The target is an AcrR family transcriptional regulator from Actinomycetes, possibly a single domain of the full protein. Its site consists of helices and an adjoining loop, with alanines and branched nonpolar side chains lying among arginine, lysine and other polar residues.

Target sequence: MENLTVPDARRHAIGAALLRLVARDGLDGISLRAVAAEAGTSLGMVQRQFADKDELLSSALRQTGAATAERIRRIPKRAPVLDTLRRIADELLPLDEQRIIEARVYYAFTAKAMTRADLAVLVQARDAEFQAILTASLLAAEQSGEIPPGQDHAALARLFSSALDGVSLALLTRAPDSPTADIVAGLDAVLALITRPG

Starting sequence of the 90-residue minibinder: SKPTPLAILEVLYDWASDQLAPTKKALKKAGGKEAKRLKRKIKALKYALEVLKNLIEATENGESQDETVAGMGITSRQAVKIIINAAFHD

This is the structural model for those sequences.
Amino acid sequence: MENLTVPDARRHAIGAALLRLVARDGLDGISLRAVAAEAGTSLGMVQRQFADKDELLSSALRQTGAATAERIRRIPKRAPVLDTLRRIADELLPLDEQRIIEARVYYAFTAKAMTRADLAVLVQARDAEFQAILTASLLAAEQSGEIPPGQDHAALARLFSSALDGVSLALLTRAPDSPTADIVAGLDAVLALITRPG
Amino acid sequence: SKPTPLAILEVLYDWASDQLAPTKKALKKAGGKEAKRLKRKIKALKYALEVLKNLIEATENGESQDETVAGMGITSRQAVKIIINAAFHD
């Protein structure tokens, strides 16, 4: 029957250890053995909770997604709504250590999911959650008069999230210590296009 | 009109619901005009949450959103305004 307490706590702790390793060592060389050492547990314990690295990464994706969702929930939702939308996007932009780790996990998992339908389900669920947030924001922006009436809010949400992905990948792959402002400006350019009178 | 997807209603519900506890906490420390304003905000939040609850339940049951809000004495356009105004701070 279901056990709702101990296995969940162990999986969460092991996922947190993975995120610490990613922060320190990057994604290369991550293994169940390395994560066990980082978590202060045996390889056998990790193997009982996670069949392989894919399941371990899935857990990390769920943990980082939940953390991002919580940060978004704490943002005061205020007019101008497009400013609130921009602040929501800031919780995903990989501009600090924590968000860089989260984005690396997300895009590494997404890359594997492109050829693995079983893994893609989790990416699809996270995408749907974010799309709902963006679409709700654009509905609110229309109600406040910040964008023209009659827009396809779901399509605009897709446009914005696509821009965010492009900006994020450019940030993650830029030369060390290179400026970020021109890359991030692409997101603000998309917001400006959304507000144009129709 | 086109029905609002369940996922969007749930986002709006969460955003409105998340304002209740901080607003009630602020009311405990407020007096005079500020207390009256916060009481009005709490009332507006609770009403928006009631509208959202009914819309979510109707959508889960395959019932009409337009008919559901009409049964509450408001139009669908009014319901959206009530919800958005409550979900977003002034």

All structures here are predicted, and the outcomes are computed from their interfaces rather than measured.

What happens when Phe88Asp is made in helix 4 of the binder? Predicted affinity falls sharply. Phe88 lies against the target's Lys77, Arg78, Val81, Thr84 and Ala140, whereas the aspartate candidate cannot be placed reliably. A short, charged side chain is probably a poor substitute for a ring covering so much hydrocarbon surface. The starting design stays.

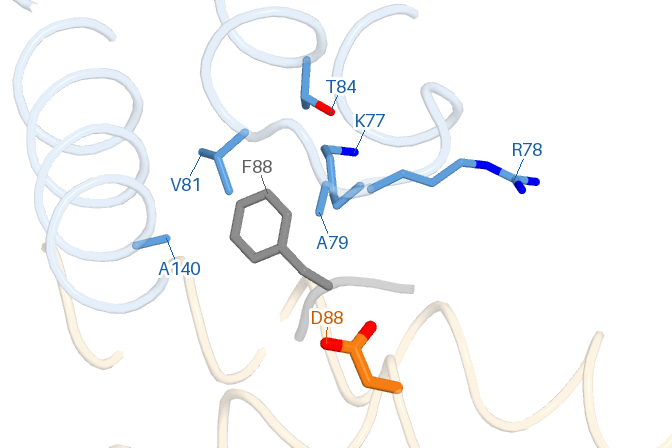
Phe88Asp is laid onto the earlier pose near target Lys77, Arg78 and Val81, with the old side chain gray, the new one orange and target residues blue. These views use one predicted model apiece and draw its polar contacts as dashes; the discussion ignores those that don't recur across predictions.

How does the binder fare with Trp15Glu in helix 1, Phe88Tyr in helix 4 and His89Trp in the tail? It ranks far worse and is set aside. Originally, Trp15 rests on target Lys77, Ile133 and Ala136, while His89 touches target Arg78 and forms a backbone hydrogen bond with Lys77. No dependable complex emerges for this candidate. Putting a charge in place of the large indole is a plausible cause, but the three effects cannot be separated.

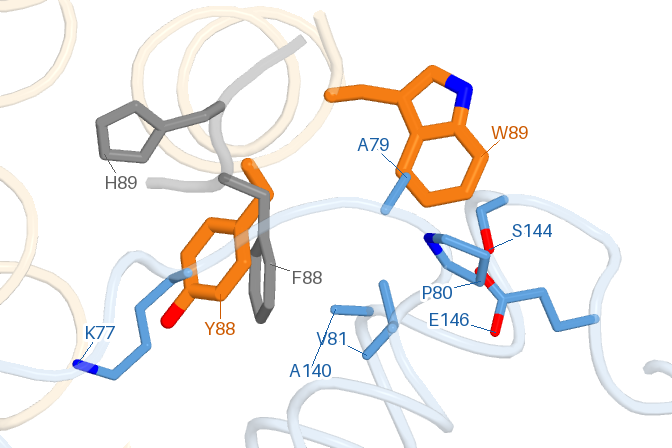
Phe88Tyr and His89Trp are laid onto the earlier pose near target Lys77, Val81 and Ser144.

What does Ile84Arg, in helix 4, do? It is expected to reduce affinity greatly, so isoleucine stays. Ile84 meets target Ala140 and Gln143, but with arginine the binder's placement becomes uncertain. The nonpolar surface at that alanine may suit a compact hydrocarbon better than a long, charged chain.

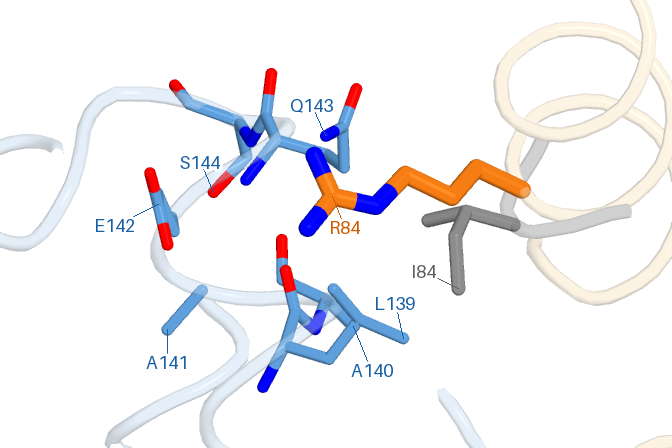
Ile84Arg is laid onto the earlier pose near target Ala140, Gln143 and Ser144.

What follows from Ile8Val in helix 1? Predicted affinity rises, making this the best design so far. Valine keeps isoleucine's contacts with target Thr135 and Ala136 and adds Ala132, while binder Val80 gains target Leu139. Removing a carbon may let the helices settle closer together.

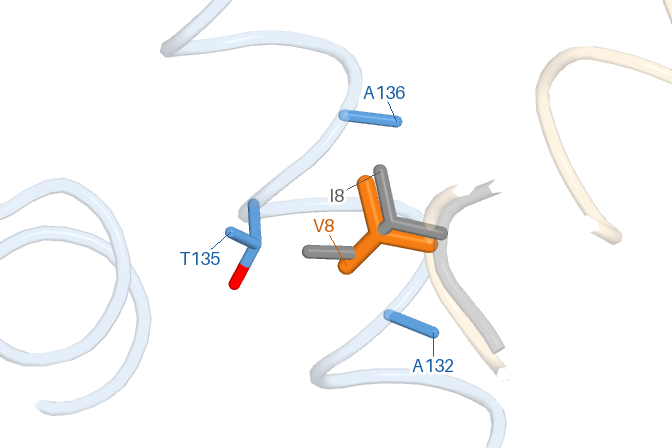
Ile8Val is shown with target Ala132, Thr135 and Ala136.

With Val8 in place, how do Thr4Ile in the opening loop, Asp14Met in helix 1 and Ile84Val perform together? The candidate ranks better, and all three are carried forward. Neither Thr4 nor Asp14 has a consistent partner, but Ile4 grazes target Leu139 and Met14 lies against target Arg73. Val84 keeps target Ala140 and Gln143. The added nonpolar contact may outweigh Val8 leaving target Ala132 and Trp15 leaving target Ala136, though no single replacement can take the credit.

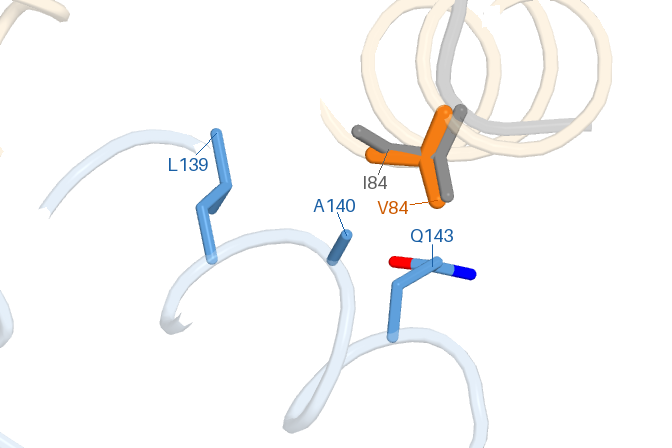
Ile84Val appears beside target Leu139, Ala140 and Gln143.

What is the effect of Ala87Asp, near the end of helix 4? Predicted affinity falls, and alanine is retained. Both residues only brush target Lys77, and no salt bridge forms. Elsewhere, Trp15 trades target Ile88 for Ala136, Val84 gains target Leu139, and binder Lys81 loses target Gln143. The carboxylate may give up some solvation without gaining a partner.

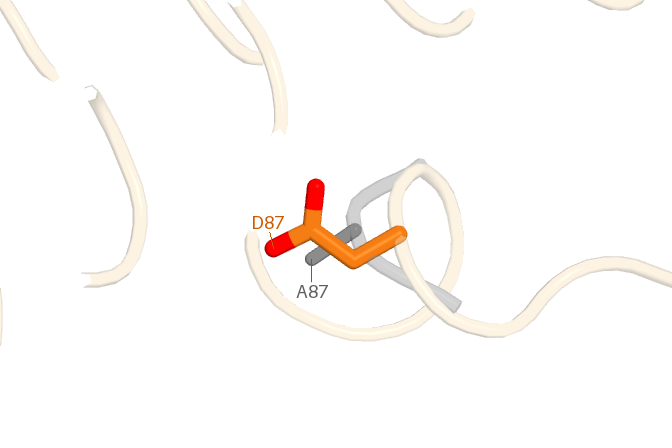
Ala87Asp is shown with no target residue near enough to draw.

How does Asp18Asn in helix 1 compare? It ranks worse and is dropped. Asp18 forms a salt bridge with target Arg73, which neutral asparagine hardly reaches. Met14 also loses that arginine, and Trp15 shifts from target Ile88 to Ala136. The missing charge is a tempting explanation, but with several contacts moving, this result does not show that the bridge is needed.

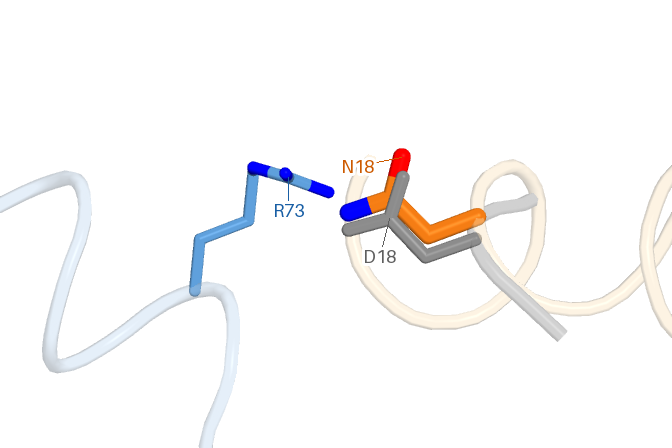
Asp18Asn is drawn with target Arg73.

Does Ala7Ser in helix 1 alter the ranking? The ranking stays about level, and alanine remains. Either small side chain just skims target Ala132, so the added hydroxyl probably has little to gain or disturb.

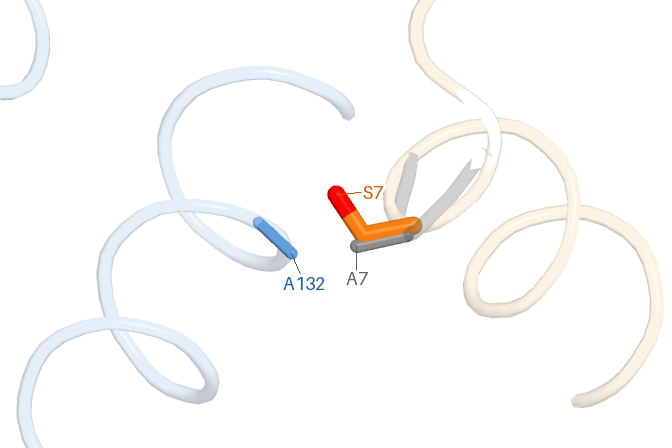
Ala7Ser appears next to target Ala132.

What about His89Glu in the binder's tail? Predicted affinity is essentially unchanged, so histidine is kept. Glutamate preserves the backbone hydrogen bond to target Lys77, adds another to Ala79 and turns the contact with Arg78 into a salt bridge. At a chain end, competition from water may cancel much of the value of such bonds.

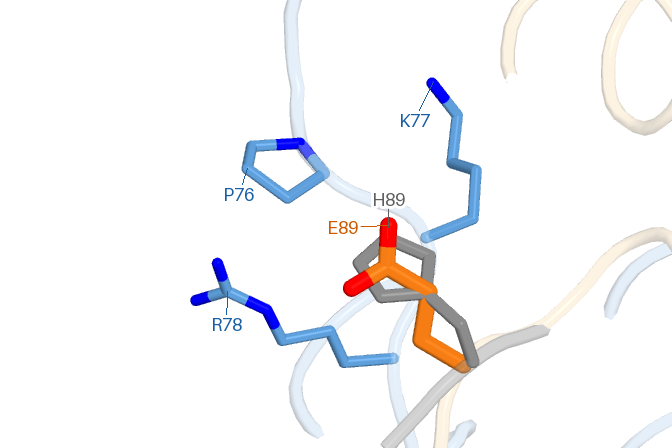
His89Glu is shown with target Pro76, Lys77 and Arg78.

Where does a candidate with Arg37Lys in helix 2 and Val80Met and Phe88Trp in helix 4 rank? It ranks worse than the best design so far. Position 37 has no lasting contact either way, Met80 keeps target Leu139, and Trp88 meets the same residues as phenylalanine. Val8 regains target Ala132, but Trp15 exchanges target Ile88 for Ala136 and Lys81 loses target Gln143. The bulkier side chains may shift the binder, though their separate effects are unknown.

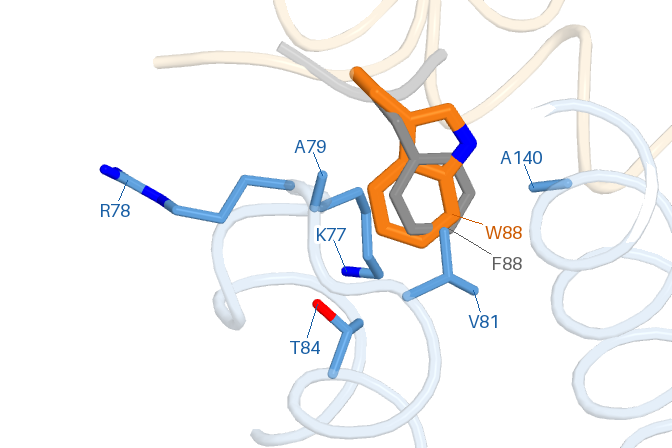
Phe88Trp sits among target Lys77, Arg78, Val81, Thr84 and Ala140.

What does Ala87Ile do in helix 4? It is expected to enhance affinity, and it joins the best design so far. Isoleucine rests against target Lys77, which alanine scarcely reaches. Ile4 also settles onto target Leu139, Trp15 regains target Ala136, and Phe88 forms a backbone hydrogen bond with target Ala79. Taken with the aspartate result, this suggests that position 87 benefits from the lysine's hydrocarbon stem more than from its charge.

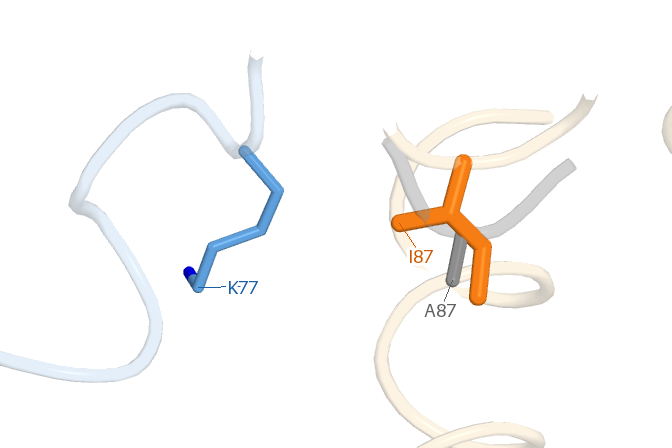
Ala87Ile is drawn beside target Lys77.

How do Lys81Ile, Val84Arg and Ile87Val, all in helix 4, fare together? Predicted affinity falls, and none is kept. Ile81 has less contact with target Gln143 than lysine does, while Val87 still meets target Lys77. Arg84 keeps valine's partners and hydrogen bonds to target Ser144 and the Gln143 backbone. However, His89 swaps its own bond to Ser144 for a backbone bond to target Lys77, and Phe88 loses its bond to target Ala79. The new polar contacts may merely displace others, but arginine's share of the loss is not isolated.

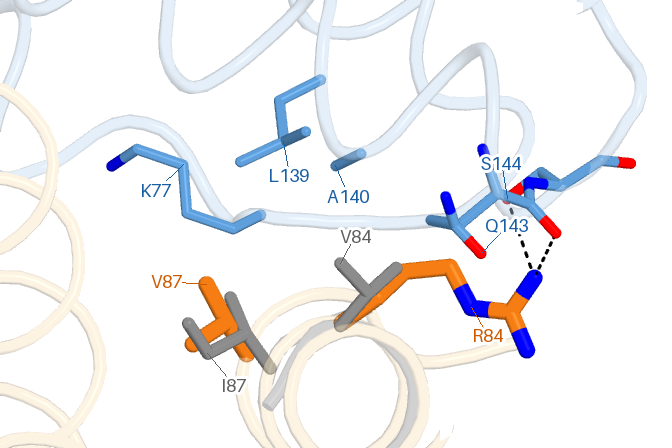
Val84Arg and Ile87Val appear with target Lys77, Ala140, Gln143 and Ser144.

What happens with Asp18Pro in helix 1? The candidate ranks about the same, and aspartate stays. Proline makes no consistent target contact, so the salt bridge to target Arg73 disappears, as does Met14's contact there, while Trp15 gains target Ser137. The bridge therefore seems dispensable in this design. The contacts do not explain why proline, which usually strains a helix, is tolerated when asparagine ranks worse.

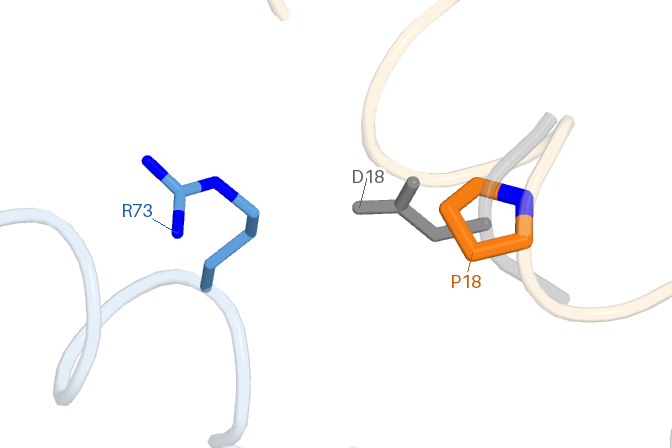
Asp18Pro is shown with target Arg73.

How does the design respond to Lys81Tyr in helix 4? Predicted affinity holds steady, and lysine is retained. Lysine lies against target Gln143, whereas tyrosine only grazes it, suggesting that this contact contributes little.

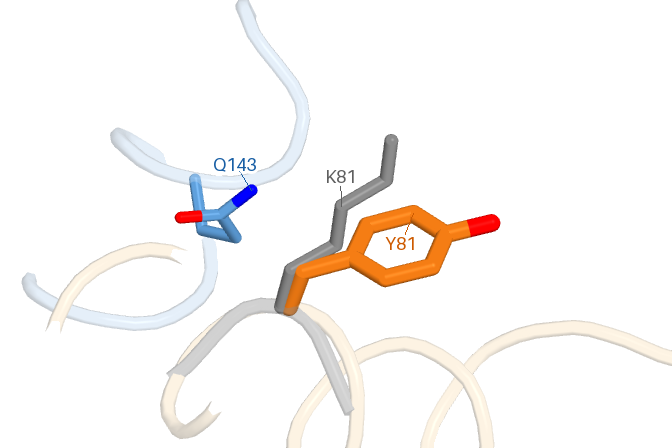
Lys81Tyr appears beside target Gln143.

What comes of Met14Glu in helix 1? No appreciable change in affinity is predicted, so methionine remains. Glutamate keeps the contact with target Arg73 and adds a salt bridge, but binder Asp18 loses its packing there. The two acids may be competing for one arginine, leaving little net gain.

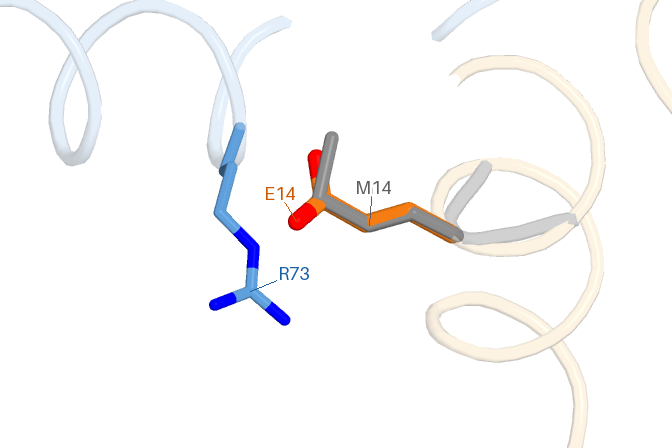
Met14Glu is drawn with target Arg73.

What is the result of combining Ile4Gln in the opening loop, Val11Ala in helix 1 and Phe88Met in helix 4? Predicted affinity drops steeply, and the candidate is discarded. Gln4 retains only a trace of the contact with target Leu139. Ala11 loses target Ile133 and hardly reaches Ala132 and Ala136, all covered by valine. Met88 keeps most of the ring's partners but loses target Thr84, and Trp15 leaves target Ile88. Thinner nonpolar packing in several places probably adds up.

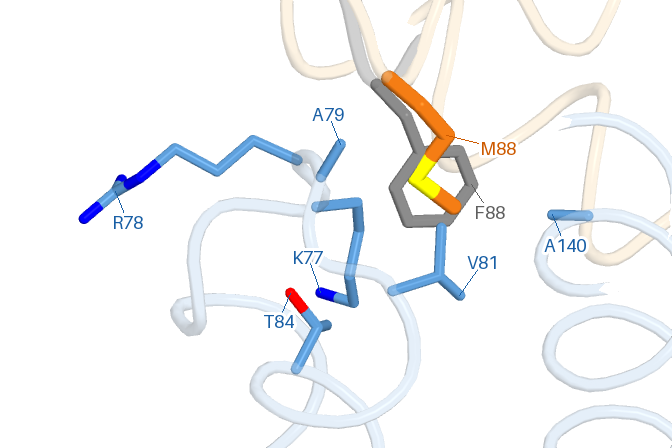
Phe88Met sits among target Lys77, Arg78, Val81, Thr84 and Ala140.

How do Val11Ile and Leu12Lys in helix 1 perform alongside Arg77Lys in the binder's helix 4? They rank far worse and are not adopted. Ile11 keeps target Ala132 and Ile133 but loses Ala136, against which lysine now lies in place of leucine. Binder position 77 just brushes target Gln143 either way. Ile4 and Val80 both leave target Leu139, and Trp15 leaves target Ile88. Extra bulk at 11, charge at 12, or both may unseat the binder.

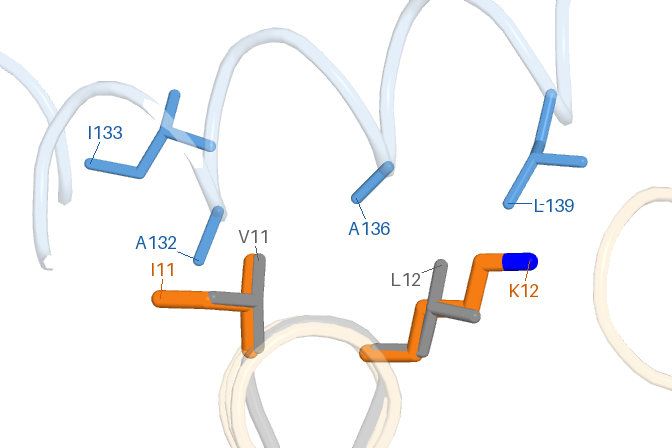
Val11Ile and Leu12Lys are shown with target Ala132, Ile133, Ala136 and Leu139.

What do Asp18Gln in helix 1 and Lys81Ser and Val84Asp in helix 4 do together? They are expected to reduce affinity, so the best design so far stands. Gln18 lacks the salt bridge and only skims target Arg73 and Lys77, and Met14 loses that arginine. Ser81 still meets target Gln143, while Asp84 keeps valine's partners and hydrogen bonds to target Ser144. A cost for placing charge against target Ala140 would fit both Arg84 candidates too, although the other replacements may contribute.

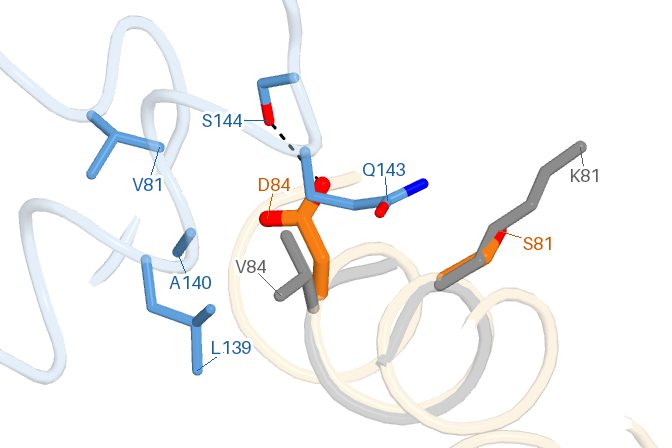
Val84Asp and Lys81Ser appear with target Ala140, Gln143 and Ser144.

The best design overall carries Thr4Ile, Ile8Val, Asp14Met, Ile84Val and Ala87Ile. It ranks far better than the start, and its interface is predicted with confidence.

Final sequence: SKPIPLAVLEVLYMWASDQLAPTKKALKKAGGKEAKRLKRKIKALKYALEVLKNLIEATENGESQDETVAGMGITSRQAVKIIVNAIFHD

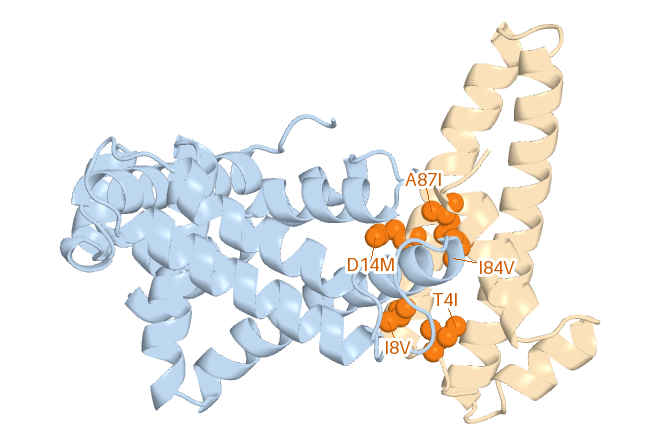
The whole final complex is shown with the target pale blue, the binder pale orange and side chains that differ from the start as orange spheres.

Against this target, the predictions favor a mostly nonpolar face built from binder helices 1 and 4. Its broadest contacts come from aromatic residues: Trp15 against target Lys77, Ile88, Ile133 and Ala136, and Phe88 against target Lys77, Arg78, Val81, Thr84 and Ala140. Every candidate that replaces either ranks worse, although only Phe88Asp tests such a change alone.

Around these rings, the predictions favor aliphatic side chains sized to the space. Val8, Val11 and Leu12 cover the target helix around Ala136, Ile4 and Val80 meet target Leu139, and Val84 lies on target Ala140. The clearest single gains come from a smaller side chain at 8 and a larger one at 87, where isoleucine reaches target Lys77. Binder positions 7, 14, 81 and 89 tolerate the single replacements tried, while position 18 gives mixed results that make aspartate a reasonable default.

The predictions argue against aspartate at 87 or 88 and charge at 84 and, less directly, against charge at 12 or 15 and resizing Val11. Extra salt bridges to target Arg73 or Arg78 bring no predicted gain, so close nonpolar fit is the better-supported priority, even beside the target's charged residues.